Scientist: The target is glucoamylase from Symbiodinium: MAGAGQLQTTPGQQGQKDRRRPDREKYREAAANRQVRLHEAAWDECIRRELAAAEAARAQKVAAGRGDSYEFSVQYATSFGQELYMVGSCEELGSWTLSRKVHMAWTDGNIWRAKLKIPLERGVIEYKYIVAQEDNCQWESGYNHRVECCTGGATLADSWGQG

The starting nanobody, numbered sequentially like the target, is: QVQLQESGGGVVGPGGSLRLACAFSGRPFSDYSMAWFRQTPGEERDFVAAILPLLGSISYGDFVEGRFTITRDNAKNTVNLQMNFLKPEDTADYYCAARLVTRSFIGEIYWGQGTQVTVSS

A model of the two together, with the target as the first chain:
Amino acid sequence: MAGAGQLQTTPGQQGQKDRRRPDREKYREAAANRQVRLHEAAWDECIRRELAAAEAARAQKVAAGRGDSYEFSVQYATSFGQELYMVGSCEELGSWTLSRKVHMAWTDGNIWRAKLKIPLERGVIEYKYIVAQEDNCQWESGYNHRVECCTGGATLADSWGQG
Amino acid sequence: QVQLQESGGGVVGPGGSLRLACAFSGRPFSDYSMAWFRQTPGEERDFVAAILPLLGSISYGDFVEGRFTITRDNAKNTVNLQMNFLKPEDTADYYCAARLVTRSFIGEIYWGQGTQVTVSS
Repeated sequence: MAGAGQLQTTPGQQGQKDRRRPDREKYREAAANRQVRLHEAAWDECIRRELAAAEAARAQKVAAGRGDSYEFSVQYATSFGQELYMVGSCEELGSWTLSRKVHMAWTDGNIWRAKLKIPLERGVIEYKYIVAQEDNCQWESGYNHRVECCTGGATLADSWGQG
Repeated sequence: QVQLQESGGGVVGPGGSLRLACAFSGRPFSDYSMAWFRQTPGEERDFVAAILPLLGSISYGDFVEGRFTITRDNAKNTVNLQMNFLKPEDTADYYCAARLVTRSFIGEIYWGQGTQVTVSS
């Protein structure tokens, strides 16, 4: 929870130029009166707005989709800046094209989720999970995951590498 | 580690223009939000502009009033601040800052060393 909250920033500030007032006791009093942390609050606010807008766009894409609802999940602990994606055989999963990969959402327990509507006529779909950061992509090893489309869709809890 | 190096500061007359650049290195650039702040002696840092990585959203401090434009160049790993119609009030040290922003993680802030902009008659 980043925020306009008060007080301390993280340890990464050592060695950086920090022009905040130097007297720590007087700084605490000045912070209460001057809201010193507000200079970072504008950046925090625009970050929160962008994250919310990105989530809303994902939800609208799901709602506008055609077919039955499929929820995919996989547990995977990522490191700095890594995100999970899906690519698969059907159009809804990007037709195996990396530029059309589907972004997954992280949830508690390092469970990554994606919700898609997939028409029954896709028949059998195959897919892989991808860990990506900037230009670096790592495809899930092993065989493709495979699911037969059905009326009503499915909730799929996959294991990394267990295609 | 993230490393930030500002450049492009200098002295310019009122109404003039300057273009600041910030070179980013040490980590993959595209997932970082980049921002500019400014500070005059004895004052707190003021937010100037930010550009976000996920949707490309841009935000400016109120005092900017359309005079500055932030852009990023992923090929050069730089962020730029085009400053037009400069006023004496814009005189300050300008700092580049970076923060990792993904759907699942918001990182710590890294600061540059600053570059001085002086607007004088």

Colleague: All structures and binding effects here are computed predictions, not laboratory measurements.

Scientist: What does L52G/S104N do? Binder L52 in CDR2 rests against target helix residues C46, I47 and E50; S104 in CDR3 hydrogen-bonds to target E83 and touches W106.

Colleague: It scores above the start and becomes the reference, the basis for subsequent mutants. The pose shifts and G52 only grazes the helix, while N104 hydrogen-bonds to target H103 and the M104 and W106 backbone. The longer amide plausibly anchors CDR3, though either substitution could contribute.

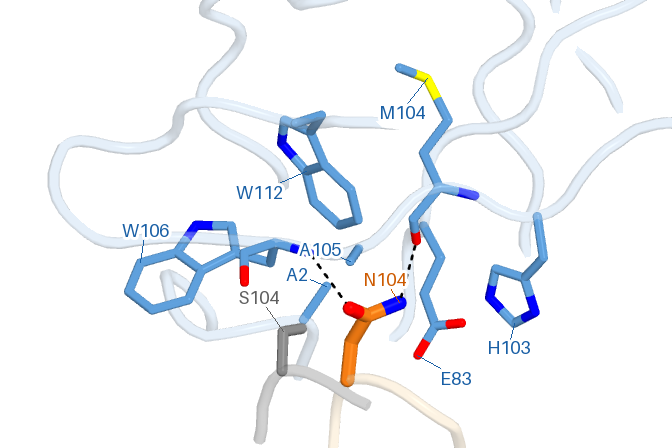
S104N near target E83, H103, M104 and W106, with the old side chain gray, the new orange and target residues blue. The close-ups each come from a single predicted structure, whose polar contacts are dashed; the text goes by what most predictions agree on, which may be fewer bonds.

Scientist: And S33V/M34N/L55K? Binder S33 hydrogen-bonds to target W43, which M34 brushes, and L55 lies along target E50, A53 and A54.

Colleague: It ranks far worse, with no reliable binding pose. Losing the S33 hydroxyl may matter, as may disturbing the usually buried position 34.

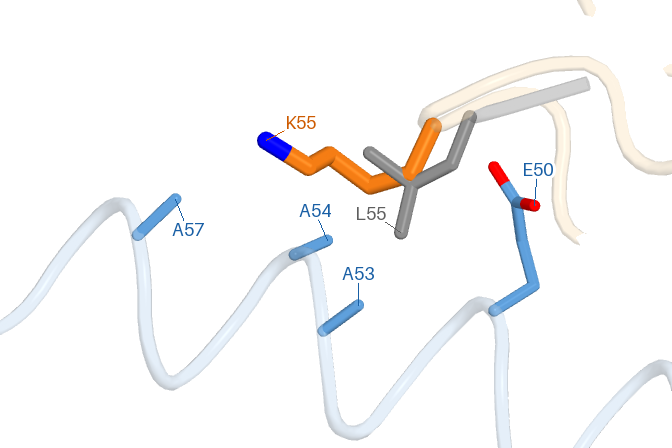
L55K beside target E50, A53 and A54.

Scientist: What about T102Y/N104S? Binder T102 hydrogen-bonds to target E83, and N104 holds the target backbone.

Colleague: Predicted affinity decreases. The binder moves, leaving both new side chains scarcely in contact, which suggests the lost hydrogen bonds help position CDR3.

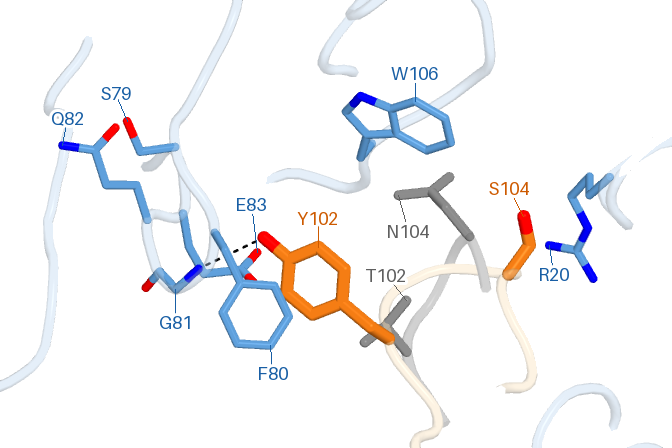
N104S/T102Y near target R20, E83 and W106, with the old binder overlaid on the new pose.

Scientist: How does A35V/N104D fare? Binder A35 touches target W43, and N104 sits against target E83.

Colleague: It scores far below the reference. V35 still meets W43 in a shifted pose, but D104 loses the hydrogen bonds. Aspartate lacks asparagine's donor group and may be repelled by E83.

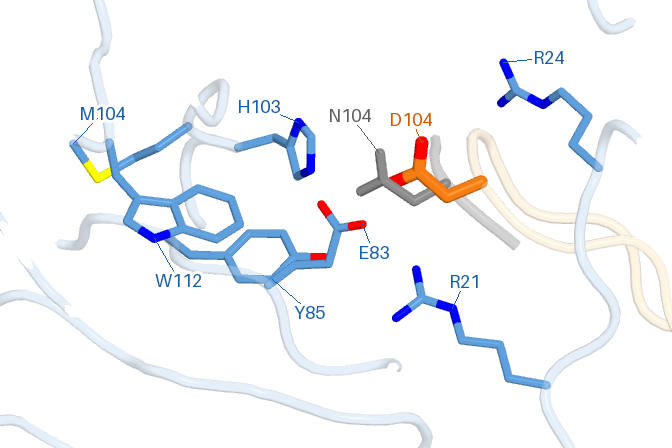
N104D near target R21, E83, Y85 and H103.

Scientist: And F105Y/I106V? In CDR3, F105 contacts target F80, while I106 contacts target I47 and L51.

Colleague: This mutant outperforms the reference in silico and replaces it. As the pose adjusts, Y105 adds target G81, V106 touches target L7 and I47, and binder R103 reaches target E55. Keeping the ring while trimming its neighbor may seat the loop better.

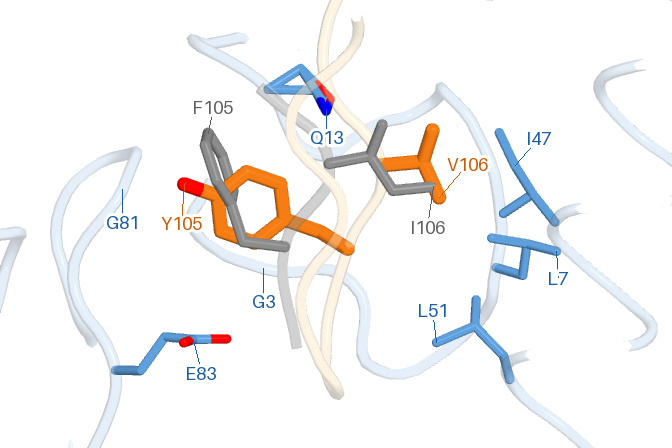
F105Y/I106V with target L7, I47, L51 and G81.

Scientist: What happens with S57I/N104D? Binder S57 hydrogen-bonds to target E50 through both side chain and backbone; N104 bonds to target E83, H103, M104 and W106.

Colleague: Predicted affinity decreases sharply. I57 keeps the backbone bond but has no hydroxyl, and D104 retains only contact with W106. Both substitutions remove donors beside target acids, a likely cost.

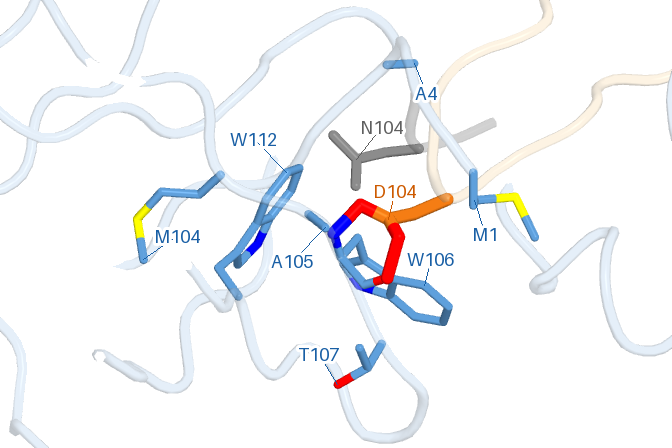
N104D beside target M104, A105 and W106.

Scientist: And P53N/N104D? Binder P53 only skims target E50, while N104 has that same bonding network.

Colleague: It also ranks far worse. N53 stays marginal, D104 nearly leaves the target, and binder T102 loses its E83 bond. The recurring aspartate is the likelier cause.

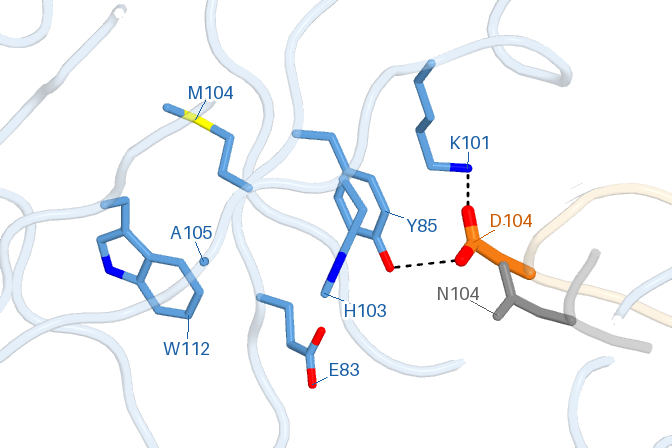
N104D with target E83, H103 and M104.

Scientist: What of S33A/S59D/V106A? Binder S33 bonds to target W43, S59 touches target C46, and V106 meets target L7 and I47.

Colleague: The combination is computed to be unfavorable. In a shifted pose, D59 gains a salt bridge to target R49, but A33 loses the hydrogen bond and A106 has no lasting contact. The added charge pairing apparently cannot compensate.

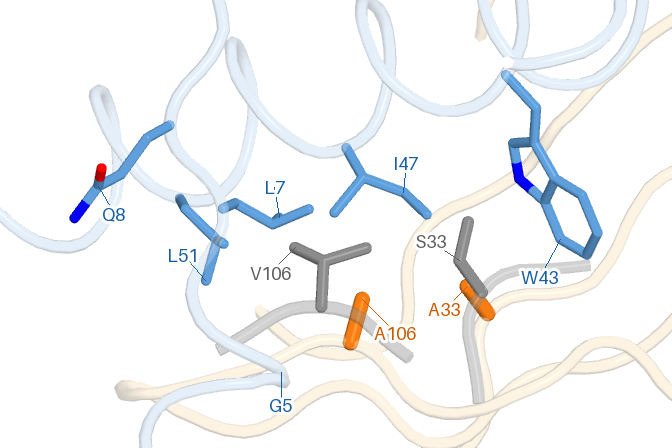
V106A/S33A near target L7, W43 and I47.

Scientist: And S33G/R99T? Both original residues contact target W43, and R99 also forms a salt bridge with target D44.

Colleague: It scores far below the reference, and its placement is uncertain. The smaller residues probably leave W43 less covered and D44 without its partner.

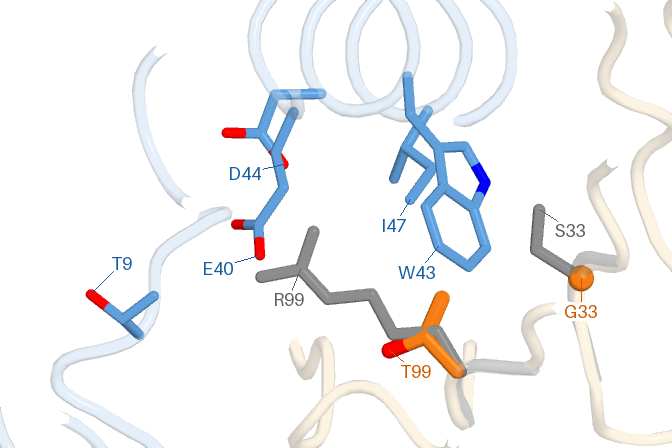
R99T/S33G overlaid on the earlier pose, near target W43, D44 and I47.

Scientist: How about A35L/S57K/N104Y? Those binder positions engage target W43, E50 and the E83 region, respectively.

Colleague: It underperforms greatly in silico and yields no dependable pose. Three larger side chains may crowd the interface, but no contacts are available to confirm that.

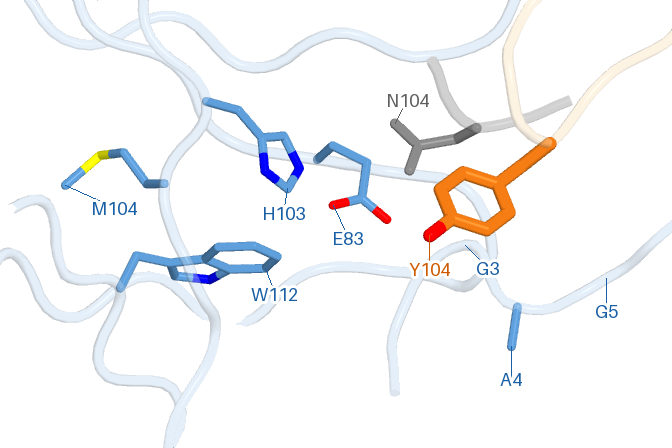
N104Y near target E83, H103 and W112.

Scientist: What does L54D/R103Q do? Binder L54 touches target E50 and L51; R103 pairs with target E55 and bonds to the target H103 backbone.

Colleague: Predicted affinity decreases steeply. D54 puts negative charge beside E50. Q103 bonds extensively, including to target E83, but binder T102 and N104 lose their own E83 bonds. Repulsion, competition within the loop, or both could be responsible.

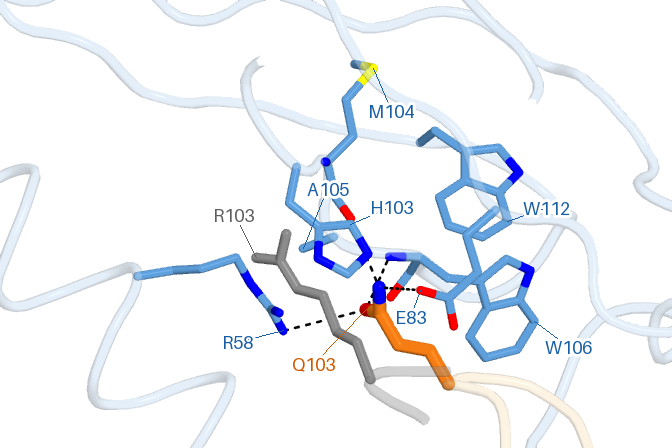
R103Q among target R58, E83, H103 and W106.

Scientist: And D31N/P53N/L100I? Binder D31 and L100 have no consistent target contact, and P53 grazes target E50.

Colleague: It ranks better and becomes the reference. I100 contacts target E134, binder Y32 gains a hydrogen bond to it, and N31 and N53 remain peripheral. Removing an acid near E134 may help, though the three effects cannot be separated.

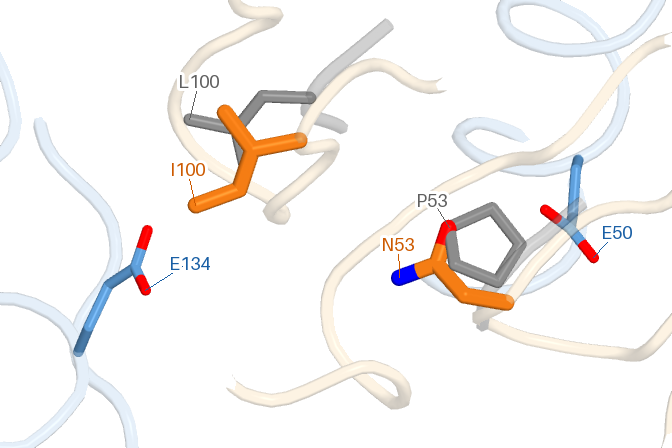
P53N/L100I with target E50 and E134.

Scientist: What about P28G/N53P/N104D? Binder P28 leans on target E134, N53 brushes target E50, and N104 bonds to target E83, M104 and W106.

Colleague: It is computed to be strongly unfavorable. The pose moves, and G28 and D104 both disengage. Every mutant carrying D104 falls heavily despite different companions, which implicates the aspartate without isolating it.

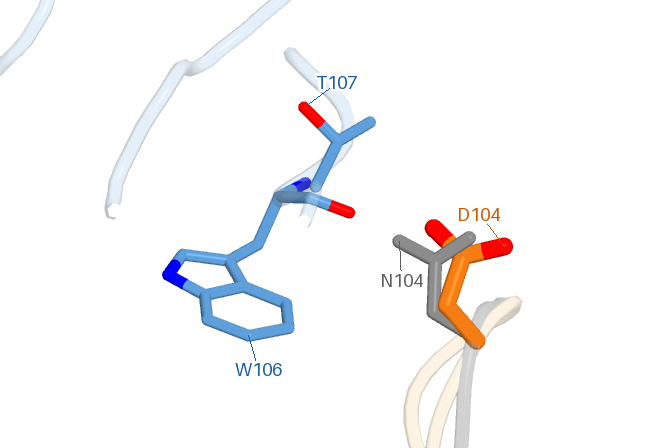
N104D near target W106 and T107, with the old binder overlaid on the new pose.

Scientist: And L54S/S59G/R99H? Binder L54 covers target E50, L51 and A54; S59 touches target C46; R99 spans target W43, D44 and I47.

Colleague: This ranks far worse, with no trustworthy pose. Histidine, shorter and mostly neutral, probably cannot keep the D44 salt bridge, and the other substitutions remove packing surface.

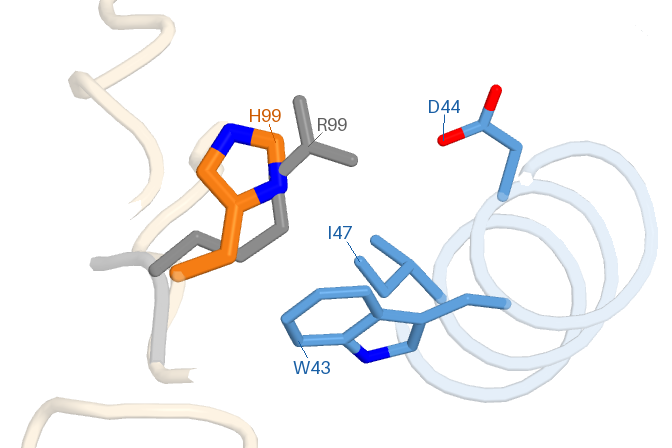
R99H overlaid on the earlier pose, beside target W43, D44 and I47.

Scientist: How does G52H/R103E fare? Binder G52 hardly contacts the target; R103 pairs with target E55 but lies near the positive target R58.

Colleague: It scores far below the reference. H52 meets target C46, I47 and E50, and E103 pairs with R58, yet the pose shifts and contacts with target E134 and W43 are lost. The local gains may come at the expense of overall fit.

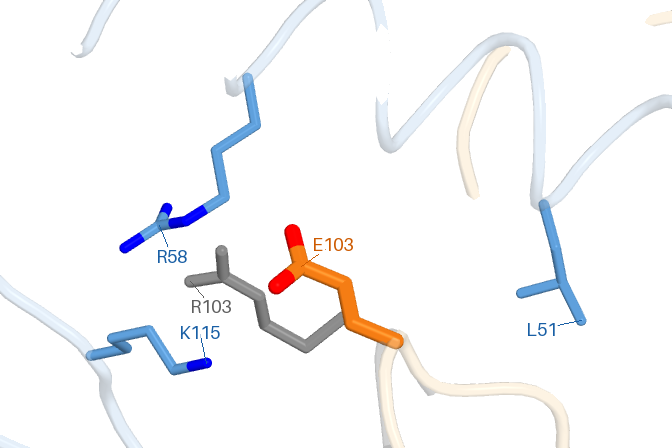
R103E near target L51 and R58, with the old binder overlaid on the new pose.

Scientist: And R103K/Y105L? Binder R103 has that E55 bridge, while Y105 contacts target F80 and E83 and bonds to the target G81 backbone.

Colleague: Predicted affinity decreases greatly. K103 keeps the bond to target H103 but loses E55, and L105 retains only F80. Preserving charge and hydrophobicity seems insufficient without the original reach and shape.

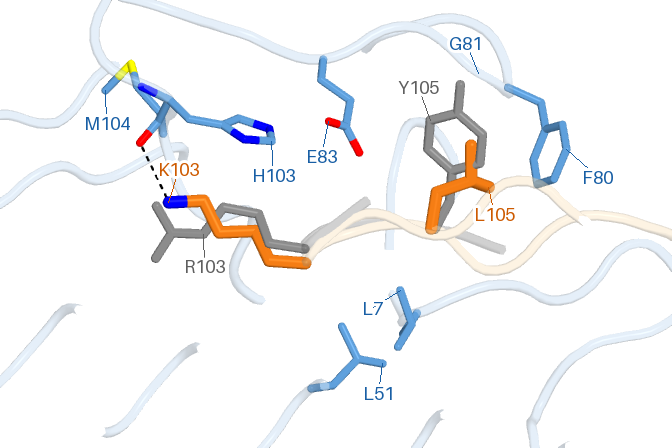
R103K/Y105L near target F80, G81, E83 and H103.

Scientist: What happens with S57D/N104T? Binder S57 bonds to target E50, and N104 to target E83 and the nearby backbone.

Colleague: It underperforms by a wide margin in silico. D57 pairs with target R49 but sits near the like-charged E50, while T104 contacts only target W112. Threonine is neutral, so position 104 probably needs more than the absence of negative charge.

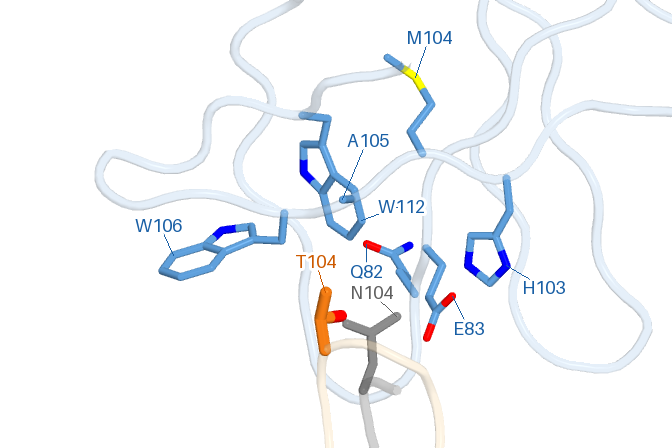
N104T near target E83, W106 and W112.

Scientist: And N53G/A98R/R99W? Binder N53 and A98 skim target E50 and W43, respectively, and R99 bridges to target D44.

Colleague: It ranks far worse, and no credible pose emerges. Tryptophan cannot form that bridge, and the added bulk may obstruct W43.

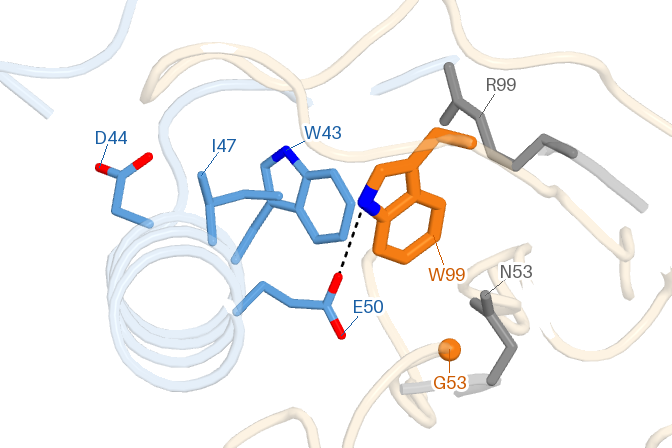
R99W/N53G with target W43, D44, I47 and E50.

Scientist: Which design is best overall?

Colleague: The one carrying D31N/L52G/P53N/L100I/S104N/F105Y/I106V, which ranks far better than the start and has a confidently predicted interface: QVQLQESGGGVVGPGGSLRLACAFSGRPFSNYSMAWFRQTPGEERDFVAAIGNLLGSISYGDFVEGRFTITRDNAKNTVNLQMNFLKPEDTADYYCAARIVTRNYVGEIYWGQGTQVTVSS

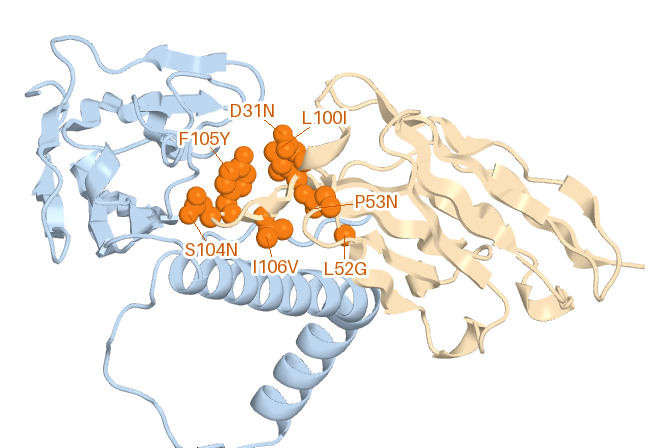
The final complex, with the target pale blue, the binder pale orange and side chains differing from the start as orange spheres.

Scientist: What does this target want from a binder?

Colleague: Along the target helix, the predictions favor surrounding W43 with small binder residues S33 and A35, framework aromatics F37 and F47, and R99, whose charge meets target D44. Target E50 takes hydrogen bonds from the binder backbone at 54 to 57 and the S57 hydroxyl, with L54 and L55 packing alongside.

In CDR3, they favor T102 and N104 as donors to target E83, with the N104 amide also gripping the target backbone. Arginine at 103 reaches target E55, tyrosine at 105 fits target F80 and G81, and valine at 106 covers target I47. Binder P28, Y32 and I100 meet target E134.

They disfavor acids near target E50 and E83, especially binder D104, along with replacing R99 or R103 or removing the S33 hydroxyl. Because the substitutions come in groups, each preference is an inference, but new salt bridges repeatedly fail to offset a disrupted fit in these models.